Side-chain replacements in a nanobody against bleomycin resistance protein

The target is bleomycin resistance protein from Alphaproteobacteria: MLNSVCPILPSRDFDATSAFYDLLSFREVARFDAEGYLILVRDNVEIHFFNHPQHDSEASEHGAFVRVEDAMDLSESFGPLNLRTEGIPRFAKAENKPWGVCELEIVDPDGNLLRMGHIVDEE

The starting nanobody, numbered sequentially rather than by an antibody scheme: EVQLVESGGGLVQPGGSLTLSCAASGFTDPILMMAWYRQAPGKKRELVAFILIGGTIIYMDSVKGRFTISRDNAKNSVYLQMNSLRAEDTAVYYCAAKGQDDSEDSWGQGTLVTVSS

In silico complex, binder last:
Amino acid sequence: MLNSVCPILPSRDFDATSAFYDLLSFREVARFDAEGYLILVRDNVEIHFFNHPQHDSEASEHGAFVRVEDAMDLSESFGPLNLRTEGIPRFAKAENKPWGVCELEIVDPDGNLLRMGHIVDEE
Amino acid sequence: EVQLVESGGGLVQPGGSLTLSCAASGFTDPILMMAWYRQAPGKKRELVAFILIGGTIIYMDSVKGRFTISRDNAKNSVYLQMNSLRAEDTAVYYCAAKGQDDSEDSWGQGTLVTVSS
């Protein structure tokens, strides 16, 4: 039986990554400098990072989908943070997508795309 | 007023066993991570094991197969079952925890484990 998956995403600078995600209430729980590895956690969600100082944030195709209970509520909770709506990093408010998911989007400082959403019920 | 209180340390013979316990109080949010660190005389404090709220467990190589970390989320407690103890396991063992609202770890005062004939 498989249980869960944790994305492993590039980071050019763990301090910058940890600070950005701290705004989103992810907390740094582990850092392994010799291995170039960082673990951040919010609620039951783990995101891992590997150190890649040469990463090109504008050409990145890395990302993850994060299941949430209510993407609209989460999106509203990010409103007071006054995140940029264009460029890198950025935030796009939650909206219903044609493929049946309500999701918000976060692009972190390294260009990683986090889509945070929930499946829209048929009812 | 977060507090972490370790217990279970003591003197034990090589090959023996001990169970360390740590009770966390004062956290108002879920505890994302609980861990055991140790510091031997003249050495830097080192990670022994940690356990994340989602169940991820990591052990240092020197204790794999001998130590088992577990947590009781209802009691906000973490345990370290130490088996096949060796003289080099002698250290002060510290409990650490990080809560959802905290940017920094909280630490206990430590409990001494001495492995000696």

Every structure and every effect on binding described here is a computational prediction, not a measurement.

The first mutant, T56Y in the nanobody's CDR2, is predicted to bind worse than the starting design. T56 hydrogen bonds to target E46, and with tyrosine there the nanobody cannot be placed reliably. Tyrosine also has a hydroxyl, but holds it much farther from the backbone, probably too far for the same bond.

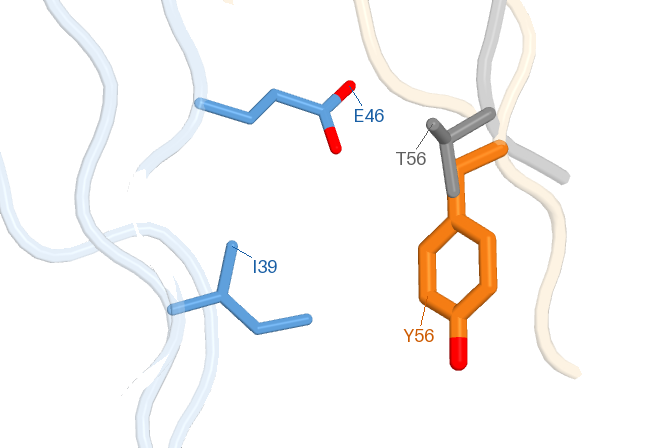
T56Y near target I39 and E46, with the old side chain in gray, the new one in orange and target residues in blue. Here and below, any dashes link polar atoms that lie close in one sampled model; some don't hold up in repeat predictions, and the text doesn't count them.

K98W in CDR3 is predicted to be neutral. The lysine rests against target E28 and hydrogen bonds to its backbone, whereas tryptophan lies against target R27 and V29. Nanobody G99, D101 and D105 gain polar contacts with R27, while Q100 loses its bond to that arginine and M33 leaves V29. The gains and losses seem to cancel, and lysine stays.

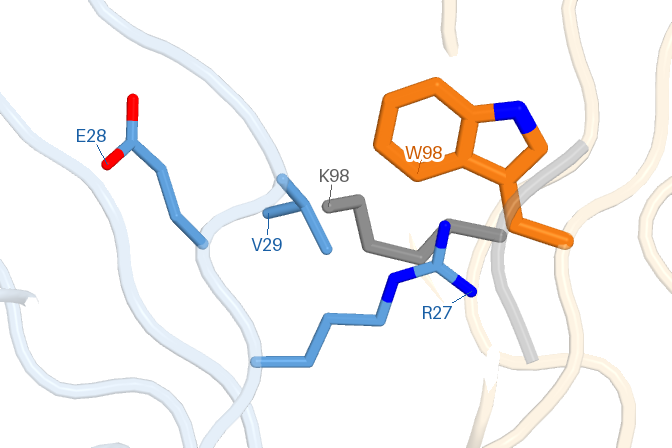
K98W with target R27, E28 and V29.

F50Y in CDR2 is predicted to be deleterious. The phenylalanine sits against target A30 and F32, and the mutant has no dependable binding geometry. The only addition is a hydroxyl, so this nonpolar patch may lack either room or a hydrogen-bond partner for it.

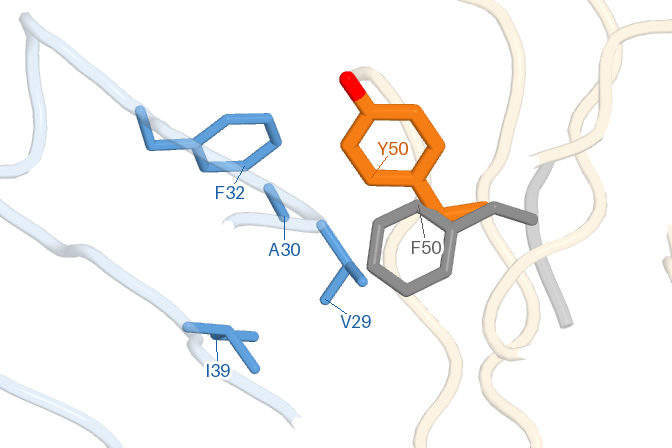
F50Y beside target V29, A30, F32 and I39.

L32F/S103K, spanning CDR1 and CDR3, is predicted to bind far worse. Nanobody L32 contacts target R27 and V41, while S103 has no steady partner at this stage. The mutant's placement is uncertain. A ring might crowd the leucine's site, or lysine might be repelled by target R27, but the two effects cannot be separated.

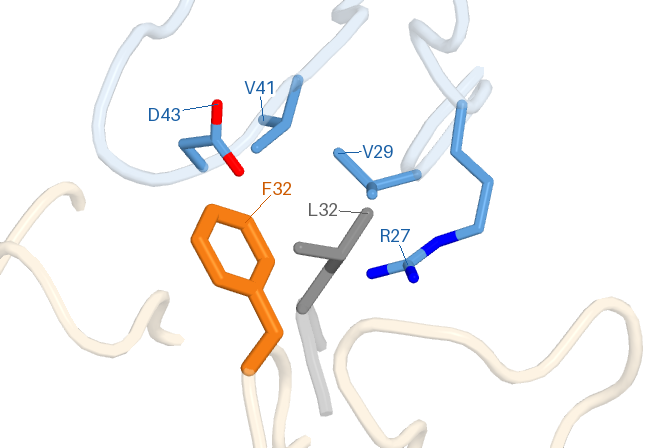
Nanobody L32F with target R27, V29, V41 and D43.

Q100W in CDR3 is predicted to be severely damaging. The glutamine hydrogen bonds to the backbone of target S25 and D43 and touches R42, while its own backbone bonds to target R27. No convincing complex emerges with tryptophan, whose bulky ring presumably cannot stand in for a slim amide among these backbone groups.

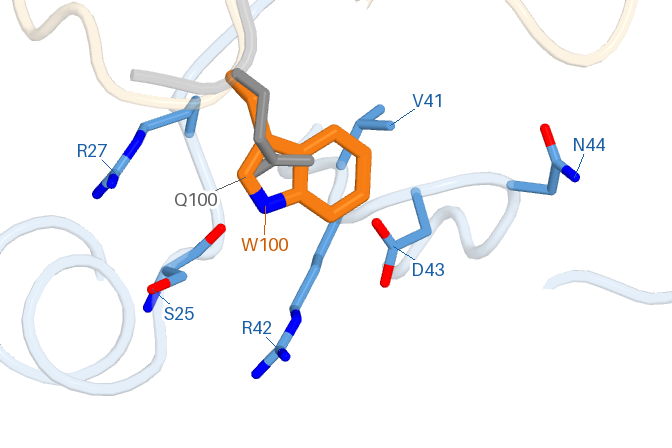
Q100W overlaid on the earlier design's pose, with target S25, R27 and V41 through N44.

For K98L/G99S in CDR3, the prediction is worse binding. Leucine cannot make the lysine's hydrogen bond to the target E28 backbone, and serine restricts a flexible glycine position that only grazes target R27. With two replacements and no trustworthy pose, the cause remains open.

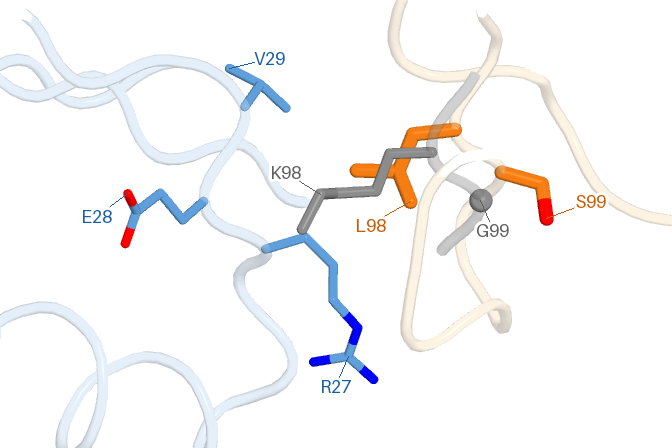
K98L/G99S near target R27, E28 and V29.

T56K is predicted to be strongly deleterious. A positive charge beside target E46 looks attractive on paper, yet the complex becomes poorly defined. Lysine is probably too long to take over the threonine's close-range hydrogen bond, however suitable its charge.

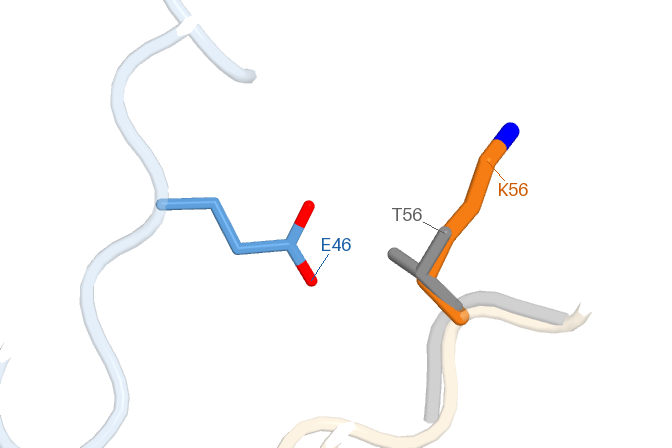
T56K overlaid on the earlier design's pose, with target E46.

L32I is predicted to be tolerated. Isoleucine keeps the contacts with target R27 and V41 and adds V29, while nanobody L47 reaches target F32 and nanobody F50 reaches target I39. An aliphatic side chain of the same size apparently fits, but the extra contacts bring no clear gain, so leucine stays.

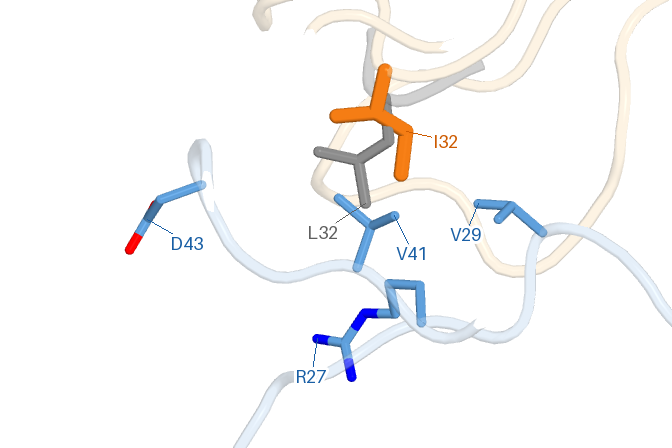
L32I among target R27, V29, V41 and D43.

L32Q is predicted to bind much worse, and the nanobody no longer settles into a clear position. Glutamine is close to leucine in size, so polarity is the likely problem: an amide is a poor partner for target V41 and the hydrocarbon stem of target R27.

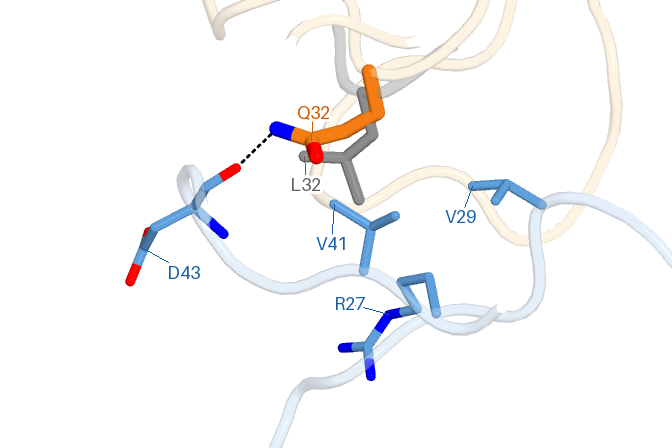
L32Q among target R27, V29, V41 and D43.

I53S/I58G in CDR2 is predicted to be beneficial and replaces the starting design as the current lead. I53 only brushes target V41, D43 and N44, and serine has no steady contact. I58 lies against target F32, which glycine hardly reaches. Meanwhile nanobody L47 gains target A30 and F32, F50 gains target I39, and Q100 loses its hydrogen bonds to target S25, R27 and D43. Removing bulk may let the nanobody settle toward the hydrophobic patch, though neither replacement can be credited alone.

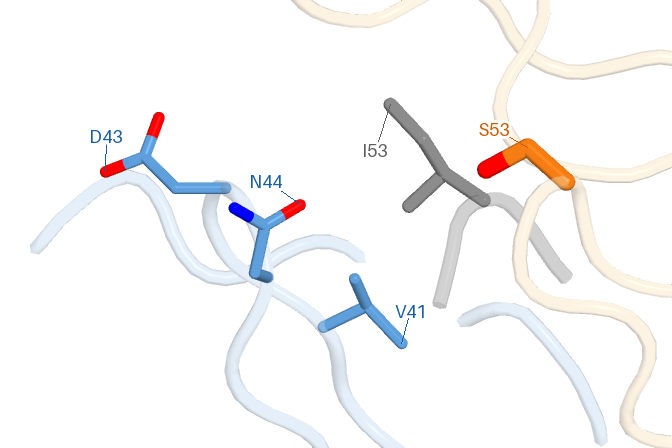
I53S with target V41, D43 and N44.

On this new background, F50W is predicted to be highly damaging. F50 now fits against target A30, F32 and I39, and tryptophan gives no reliable arrangement. Together with F50Y, this suggests a site that suits a plain phenyl ring and accepts little extra bulk or polarity.

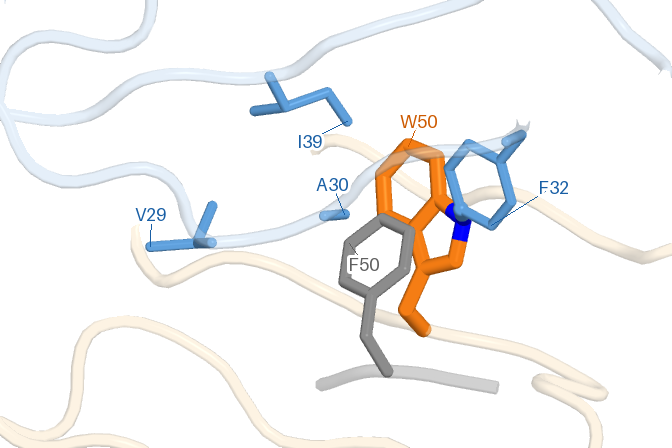
F50W beside target V29, A30, F32 and I39.

S103D is predicted to bind worse. In the current lead, S103 hydrogen bonds to target D22. Aspartate forms a salt bridge with target R27 instead, and nanobody L32 loses its contact with that arginine. The new ion pair apparently does not repay the lost contacts, and a negative charge near D22 may add to the cost.

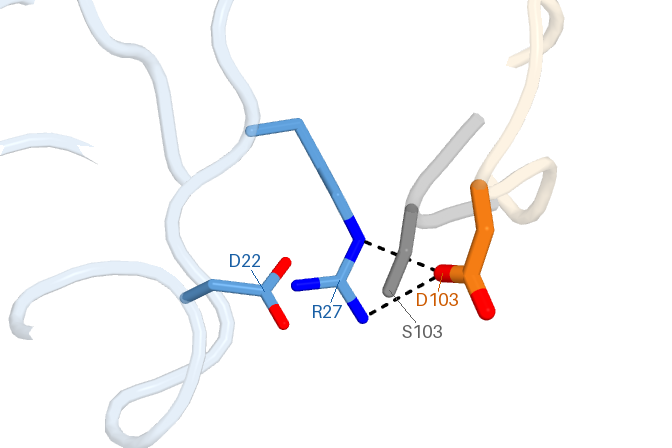
S103D with target D22 and R27.

T56S is predicted to be advantageous and is carried forward. In the current lead, threonine both hydrogen bonds to target E46 and presses against it, while serine keeps just the bond. Given the tyrosine and lysine results, a short hydroxyl side chain seems best, and dropping the methyl may ease the fit.

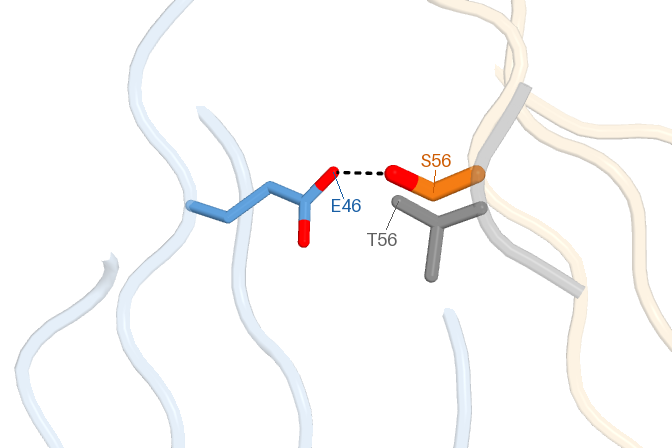
T56S next to target E46.

S53I/G58Y is predicted to be neutral and is not kept. The restored isoleucine skims target V41, D43 and N44, and tyrosine leans on target F32. Nanobody K98 and Q100 regain hydrogen bonds to the target backbone, but L32, L47 and F50 lose contact with target V29, A30 and I39, respectively. This looks like an even trade of hydrophobic packing for polar contacts.

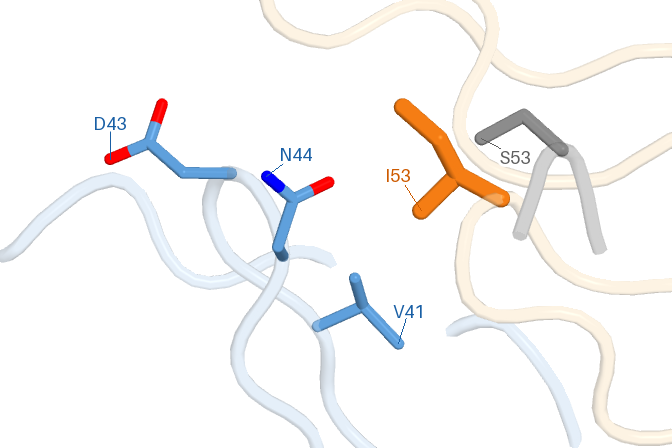
S53I with target V41, D43 and N44.

With L52D/D101W, in CDR2 and CDR3, binding is predicted to be far worse. L52 lies against target V29 and E46, whereas D101 only just meets target R27. Aspartate at 52 would put a negative charge beside a valine and a glutamate, a plausible liability. However, the mutant's geometry is unresolved, and the tryptophan could also be responsible.

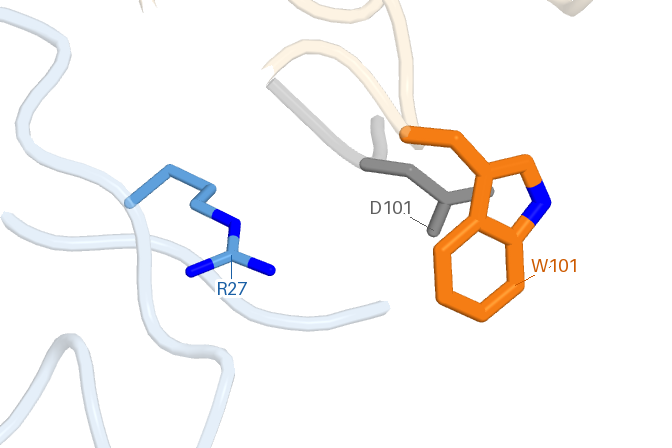
D101W overlaid on the earlier design's pose, with target R27.

D105N in CDR3 is predicted to bind better and joins the current lead. Neither side chain has a steady target contact, so contacts do not explain the gain. Removing a negative charge might help at long range against this acidic target, but that is conjecture.

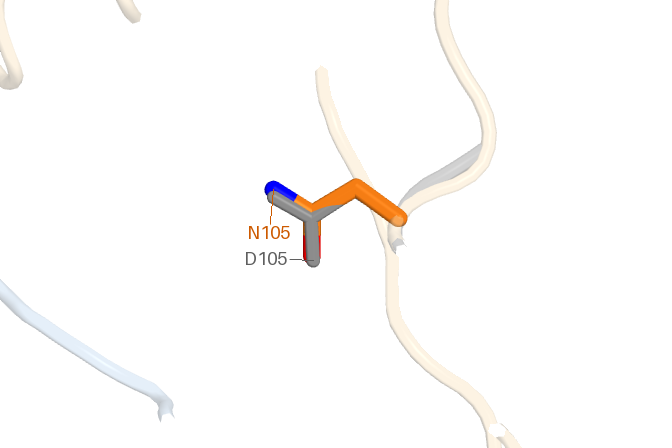
D105N, with no target residue close enough to draw.

K98Y is predicted to be very deleterious. The lysine now lies along target R27, and the tyrosine mutant cannot be positioned with confidence. Ring size alone is a poor explanation, since tryptophan is tolerated in the starting design. The changed background may matter, but the contacts do not settle it.

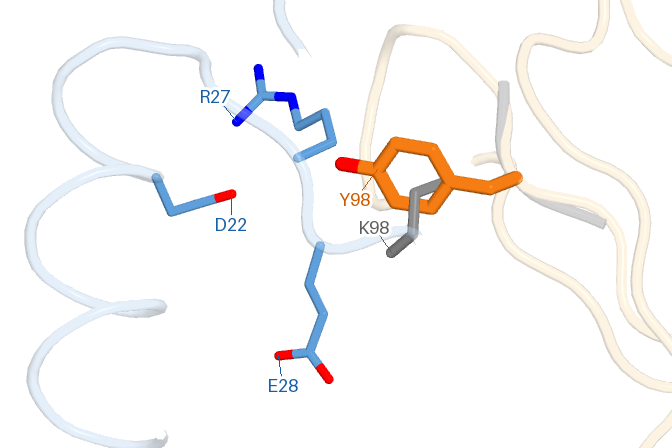
K98Y overlaid on the earlier design's pose, with target D22, R27 and E28.

S103F is predicted to be damaging. Phenylalanine touches target D22 but cannot supply the serine's hydrogen bond, and nanobody L52 loses contact with target E46. As with S103D, the likely lesson is that the target carboxylate prefers a small hydrogen-bond donor.

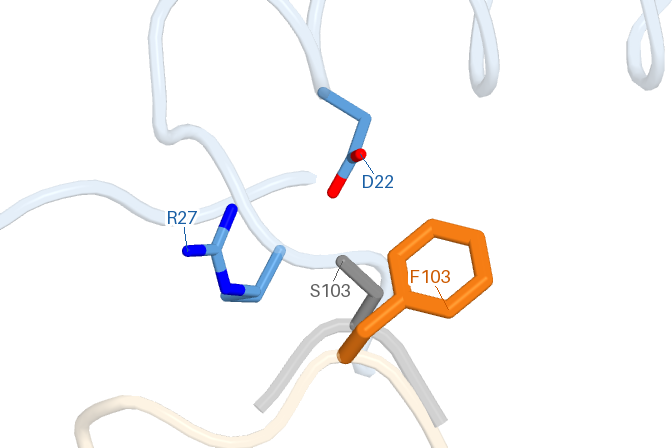
S103F with target D22 and R27.

The best design overall is I53S/T56S/I58G/D105N, which has a confidently modelled interface and is predicted to bind far better than the start.

Its sequence: EVQLVESGGGLVQPGGSLTLSCAASGFTDPILMMAWYRQAPGKKRELVAFILSGGSIGYMDSVKGRFTISRDNAKNSVYLQMNSLRAEDTAVYYCAAKGQDDSENSWGQGTLVTVSS

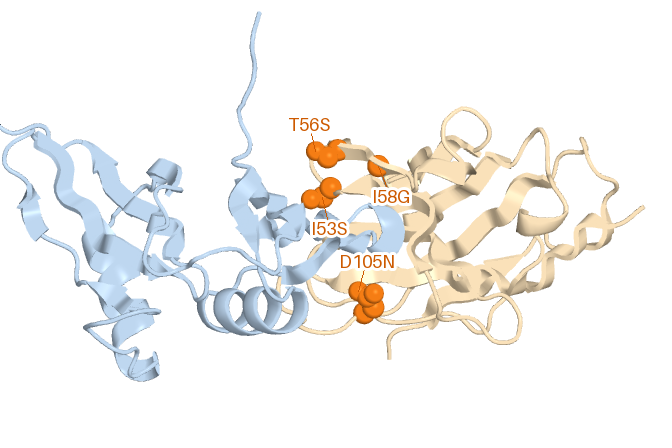
The whole final complex, with the target in pale blue, the nanobody in pale orange and side chains that differ from the start as orange spheres.

The predictions favor a binder that covers the target's strand residues V29, A30, F32 and I39 with well-fitted nonpolar side chains, here nanobody L32, M33, F50 and L52, plus L47 and M60 from the framework. Position 50 prefers phenylalanine, and position 32 leucine or isoleucine. Around that patch, they favor small hydroxyls facing target acids: S56 for E46 and S103 for D22. Nanobody K98 lies against target R27, and the D61 backbone bonds to target E35 despite their like charges, although position 61 is untested.

Serine at nanobody position 53 with glycine at 58 is favored over the original isoleucines, though isoleucine with tyrosine does about as well, and asparagine is favored over aspartate at 105. The predictions argue against larger rings at 50, a polar amide at 32, long side chains at 56, tyrosine at 98, tryptophan at 100, and an acid or aromatic ring at 103.